Side-chain changes in a minibinder against a bacterial M15 family peptidase

The starting design was a helical minibinder of 78 residues that lay across a methionine-rich, largely helical face of its target, a bacterial M15 family peptidase. All structures and outcomes described here were computed, and none was tested by experiment.

Target sequence: MPTRSLSDAVKELADAYSMASLAYMMTYPNAPQPFVTCVYRTTEEQLELYAQGRTKPGKILTQLKSGSKHNTKPSRAIDIAFRLAGGGLTWDKKHFINFAEIIKSMNPAVKWGGDWKKFKDYPHFEI

Starting binder sequence: MSFIEELFRAFREALKEGFDKKEGEFRKIMKKYRVSPRALKQFRRLFEIAKKGERGELEPEEERVYRAYRRMERSVRR

Folding the sequences together gives this model.
Amino acid sequence: MPTRSLSDAVKELADAYSMASLAYMMTYPNAPQPFVTCVYRTTEEQLELYAQGRTKPGKILTQLKSGSKHNTKPSRAIDIAFRLAGGGLTWDKKHFINFAEIIKSMNPAVKWGGDWKKFKDYPHFEI
Amino acid sequence: MSFIEELFRAFREALKEGFDKKEGEFRKIMKKYRVSPRALKQFRRLFEIAKKGERGELEPEEERVYRAYRRMERSVRR
Repeated sequence: MPTRSLSDAVKELADAYSMASLAYMMTYPNAPQPFVTCVYRTTEEQLELYAQGRTKPGKILTQLKSGSKHNTKPSRAIDIAFRLAGGGLTWDKKHFINFAEIIKSMNPAVKWGGDWKKFKDYPHFEI
Repeated sequence: MSFIEELFRAFREALKEGFDKKEGEFRKIMKKYRVSPRALKQFRRLFEIAKKGERGELEPEEERVYRAYRRMERSVRR
């Protein structure tokens, strides 16, 4: 089962996320707040994700069969969504764009999956 | 020591002495970790929220920021 704890992430990425989360909530006080959905997942869990949209139904979620930055401990990647005030999550692209700008200001080594050319992964941040 | 550990140590001192007295230290930490200079206004805003939280004076929109800040500060153990 994939983890959602920042303690499973590389310290530099976890710290950048933590500061970016605070800054995001201060900059966009009416926006849904950042919410970590995945940090560490096993290679087997990665294979399950890879199968979606290939041998299993659904949308393609990853281009990596294995070797994801999520697959090591500490993990070099985190995925997020945004928590609505009434509960539930949103993946609205505008929130990721705004958050990406902020987290990069906290650590310029952070890379955002929304900047990728071929397969964009808006929830994904890595180092 | 990490960015968040250095930042929150300086932040605790700022809560005692005033943000302006610690601004130079914040700028040194930001430079060390390559944090954008624009983040200083965000650190000042967080300082104001933290002060209001200590005095029980938070506005509703500030409460979620304060709770998140407190959780982080406790996890850094400073």

From the binder's first helix, I4, L7 and F8 gathered around target M19, as did F43 from the third. Binder R45, L46, I49 and V65 covered target M26, while R64 and M72 in the fourth helix reached target M25 and L22, respectively. A binder loop ran past target S105, M106 and P108. Each candidate was made from, and compared with, the best design so far, called the baseline.

A39D, in the binder's third helix, was predicted to bind far more weakly. The alanine had only grazed target M106, yet with aspartate no reliable binding pose emerged. A charged group was probably hard to accommodate so close to the nonpolar methionine.

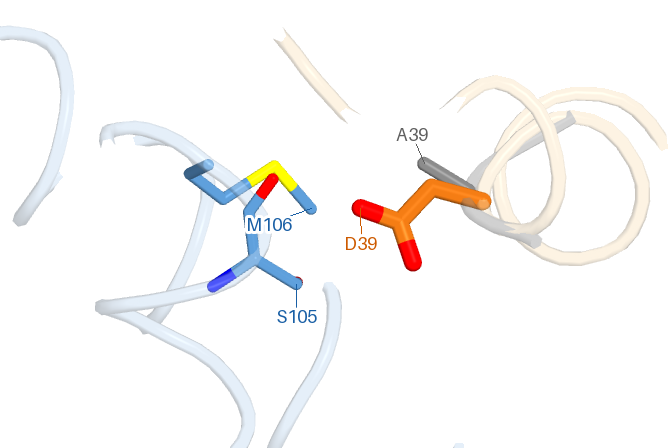
A39D overlaid on the earlier pose near target S105 and M106, with the old side chain gray, the new one orange and target residues blue. Here and below, any dashes link polar atoms that lie close in one sampled model; a bond that most other predictions lack is treated as absent in the text.

S36L, in the binder loop, ranked better and became the baseline. Leucine kept the serine's packing and backbone hydrogen bond with target S105 and also reached P108, whose ring offers a suitable nonpolar surface. Binder R38 and F43 gained contact with target S105 and M106, respectively, while R34 and V35 lost their contacts, so the benefit may have included a local resettling.

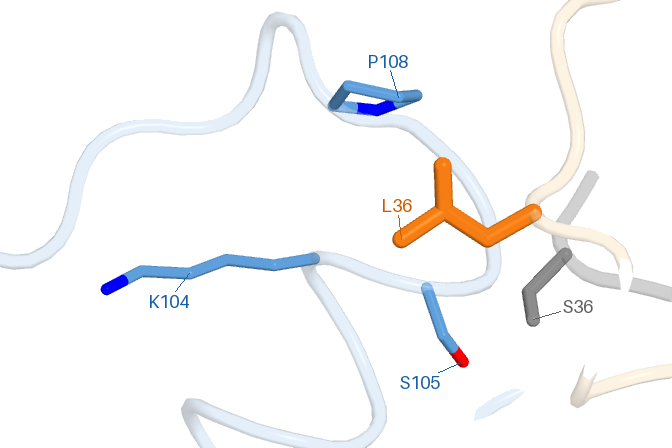
S36L beside target K104, S105 and P108.

With F8L in the first helix, the modelled interface deteriorated. Phenylalanine had rested against target M19, whereas the shorter leucine made no consistent contact. New contacts elsewhere, including binder M72 with that same methionine, evidently did not compensate.

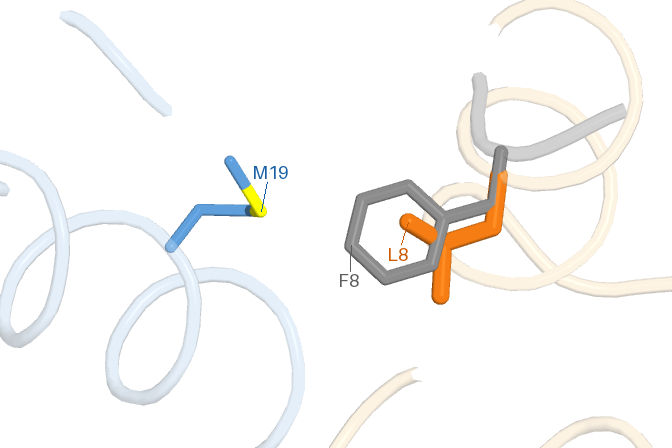
F8L beside target M19.

F43G ranked far worse. The phenylalanine had spanned target M19 and M106, and glycine touched neither. Binder F8 also lost M19, and L36 lost target P108. Removing the ring probably left a cavity, and glycine may have destabilized the third helix as well.

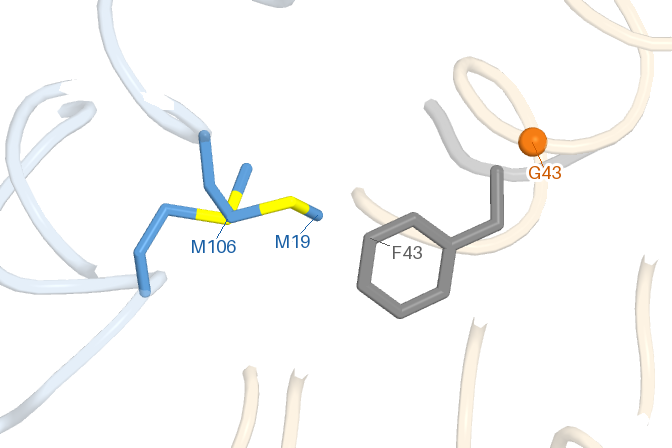
F43G with target M19 and M106.

F43W, at the same position, was computed to be highly unfavorable. The packing against target M19 and M106 gave way to a complex that could not be placed with confidence. Tryptophan is aromatic too, but its larger ring system may not have fitted between the methionines.

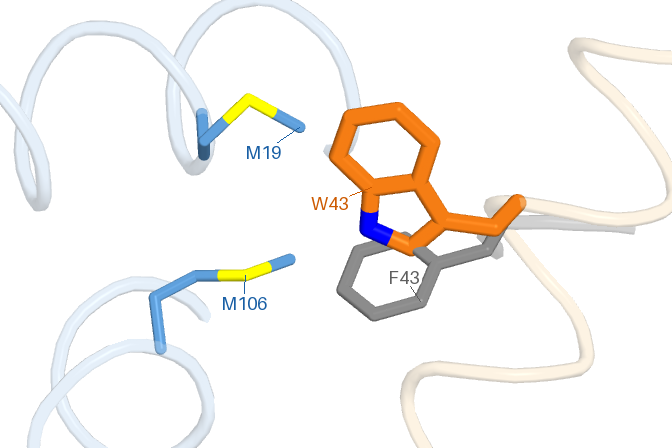
F43W superimposed on the earlier pose, with target M19 and M106.

A39Y was predicted to bind much more weakly. Alanine sat against target M106 in this baseline, and tyrosine left the pose uncertain. Together with the aspartate result, this suggested a tight space suited to a small, uncharged side chain.

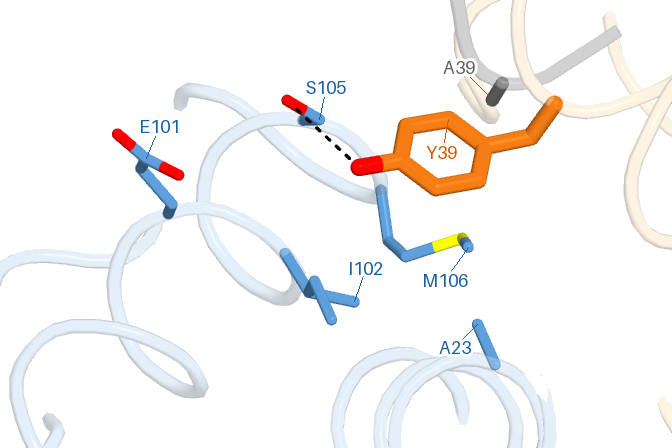
A39Y among target A23, E101, I102, S105 and M106.

L36F ranked far below the baseline. Phenylalanine preserved the backbone hydrogen bond and packing with target S105 but lost P108, which binder R34 touched instead, and binder R38 came away from S105. The rigid ring may have fitted this spot less well than branched leucine.

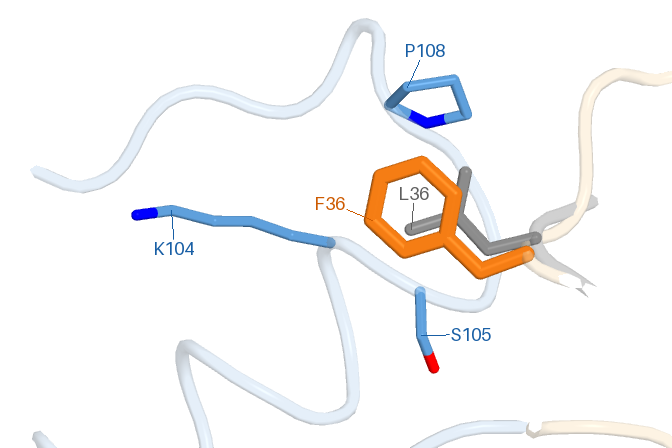
L36F near target K104, S105 and P108.

Under L46E, in the third helix, the modelled interface deteriorated sharply. Leucine had packed against target M26, and glutamate yielded no dependable pose. The likely cost was burying a carboxylate against a nonpolar patch.

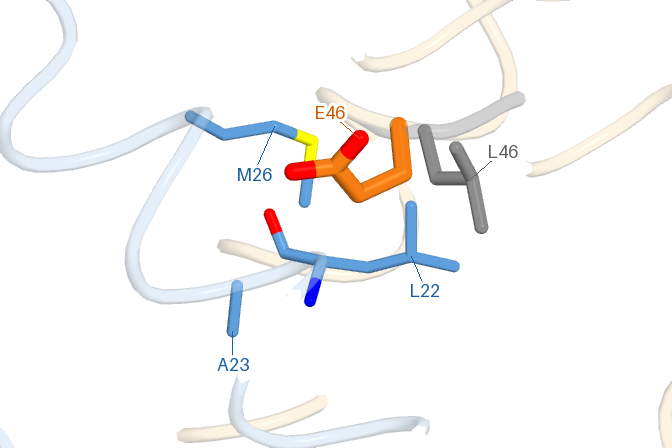
L46E overlaid on the earlier pose, near target L22, A23 and M26.

F43Y was computed to be strongly unfavorable. Tyrosine still contacted target M19 and M106, although binder F8 lost M19. The contacts alone hardly explained so large an effect, but the added hydroxyl may have been crowded or lacked a partner. All the replacements were consistent with a site closely matched to phenylalanine.

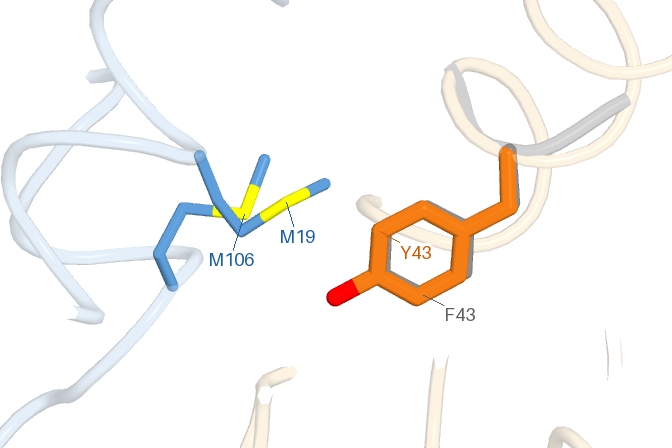
F43Y with target M19 and M106.

R45L, also in the third helix, ranked worse. Arginine had lain against target M26, which leucine only brushed. The long aliphatic stem of arginine probably supplied a reach that the more hydrophobic leucine could not.

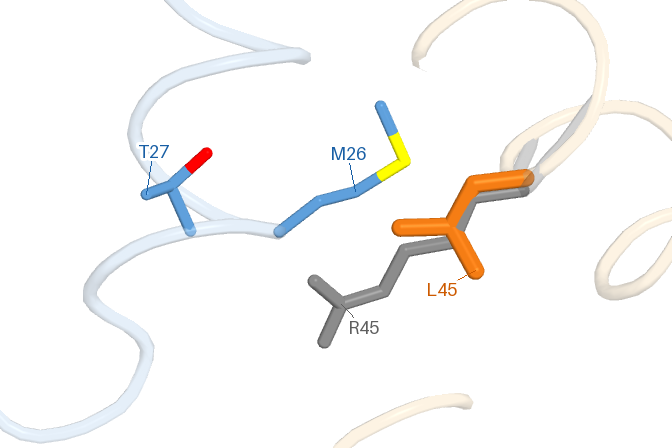
R45L beside target M26 and T27.

E61N, in the fourth helix, was predicted to bind more tightly and was carried forward with S36L. Glutamate had made no lasting contact, while asparagine lightly touched target P29, and binder S2 gained contact with target K11. These modest additions did not clearly explain the gain, though removing a charge at the interface edge may have helped.

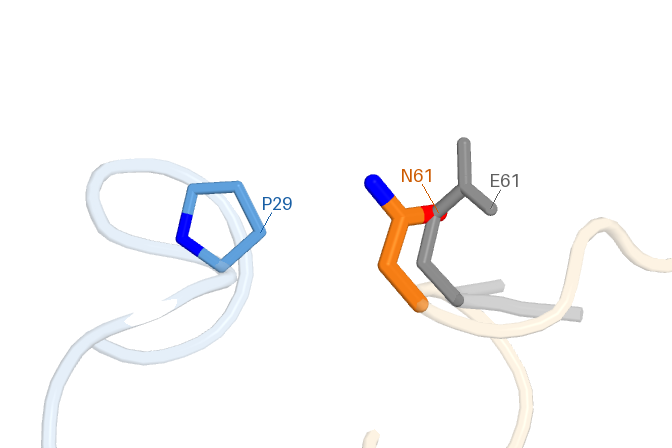
E61N next to target P29.

The first-helix change L7S ranked much worse. Serine gave up leucine's packing on target M19, and binder S2, F43 and R64 lost target K11, M106 and M25, respectively. Despite a new contact between binder Y69 and target L22, this pattern suggested that the leucine helped seat the wider interface.

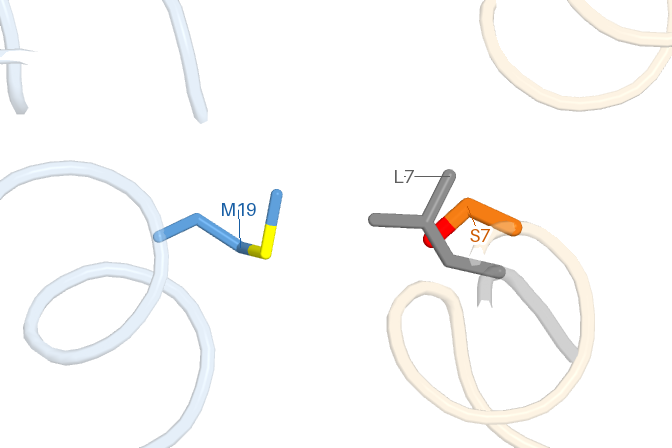
L7S beside target M19.

R64E was predicted to weaken binding greatly. In this baseline the arginine packed against target M25 and Q33, and glutamate retained only M25. Arginine had also hydrogen-bonded to the backbone of target Y28, P29 and A31 in the starting design, so this region may suit a long, positive donor better than a shorter acid.

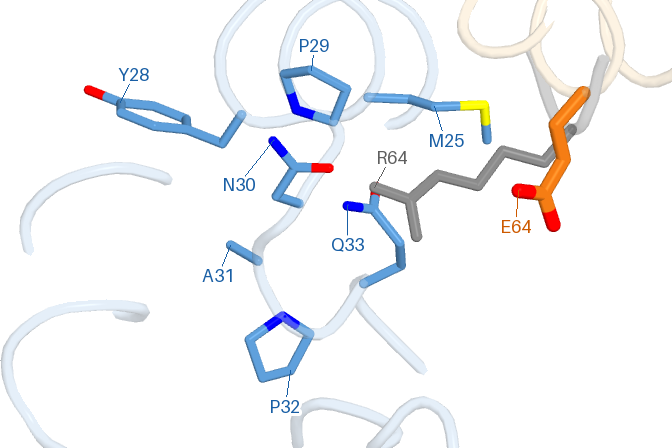
R64E with target M25 and the stretch from Y28 to Q33.

With Q42Y in the third helix, the modelled interface improved, and the change joined the baseline. Glutamine had contacted target A23 and M26 and hydrogen-bonded to T27. Tyrosine kept only A23 of these but reached I102 and M106, while binder A39 gained target S105. Aromatic packing across both target helices apparently outweighed the lost hydrogen bond.

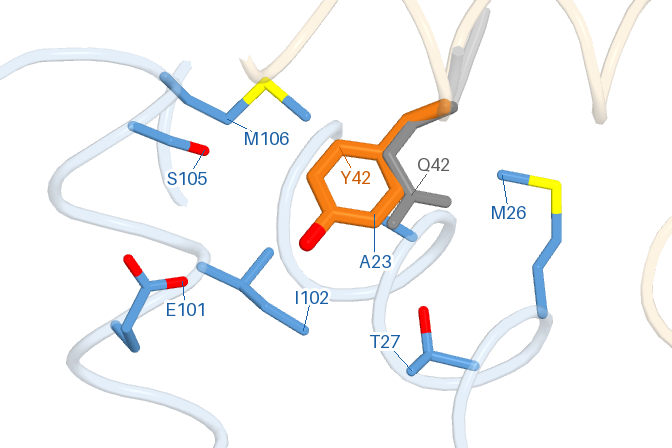
Q42Y among target A23, M26, T27, I102 and M106.

I4L, in the first helix, left the ranking essentially unchanged and was not kept. Both isomers packed against target D15 and M19, and an added hydrogen bond involving the backbone, between leucine and D15, brought no evident advantage.

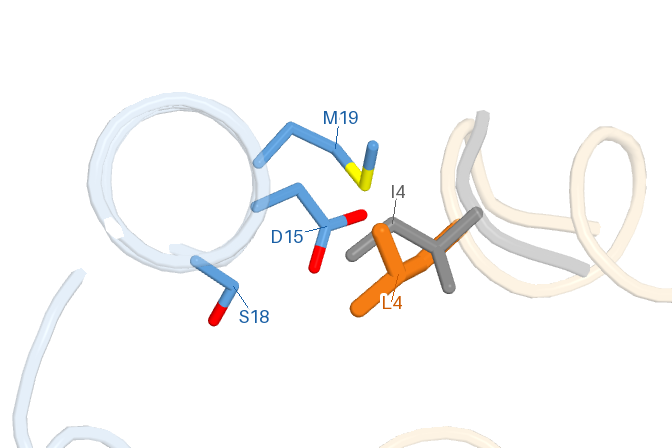
I4L near target D15, S18 and M19.

L36F, now made on the baseline containing E61N and Q42Y, ranked worse. This time phenylalanine kept target S105 and P108, including the backbone hydrogen bond, and added K104, but binder A39 lost S105. Since the ring fared worse both with and without P108, its shape or its effect on neighbors seemed a likelier cause than that contact alone.

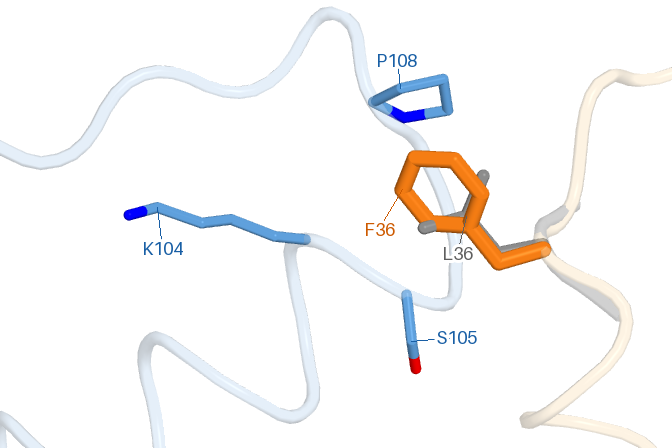
L36F on the later baseline, with target K104, S105 and P108.

The best design overall was S36L+E61N+Q42Y. It ranked far better than the starting design, and its interface was predicted with confidence.

Final binder sequence: MSFIEELFRAFREALKEGFDKKEGEFRKIMKKYRVLPRALKYFRRLFEIAKKGERGELEPNEERVYRAYRRMERSVRR

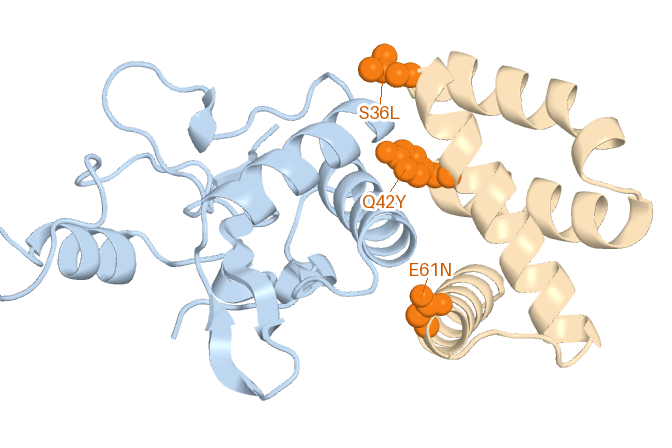
The final complex, with the target pale blue, the binder pale orange and the side chains changed from the start as orange spheres.

The predictions favored closely fitted nonpolar cover for the target's methionines. Target M19 was best served by binder L7 and F8, with isoleucine or leucine at position 4, and by F43, which also reached M106. Target M26 favored leucine at binder position 46 and the reach of arginine at 45. Beside target M106, binder position 39 favored small alanine, whereas position 42 had room for a tyrosine spanning target A23, I102 and M106.

At the edges, the models preferred leucine at binder position 36 against target S105 and P108, asparagine at 61 near P29, and arginine at 64 near M25. Binder R38 formed a salt bridge with target E101 in the final model, though its contribution was not tested. The changes to avoid, by these predictions, were acids at binder positions 39, 46 and 64, shorter side chains at 7, 8 and 45, aromatic rings at 36 and 39, and either removing or enlarging the ring at 43.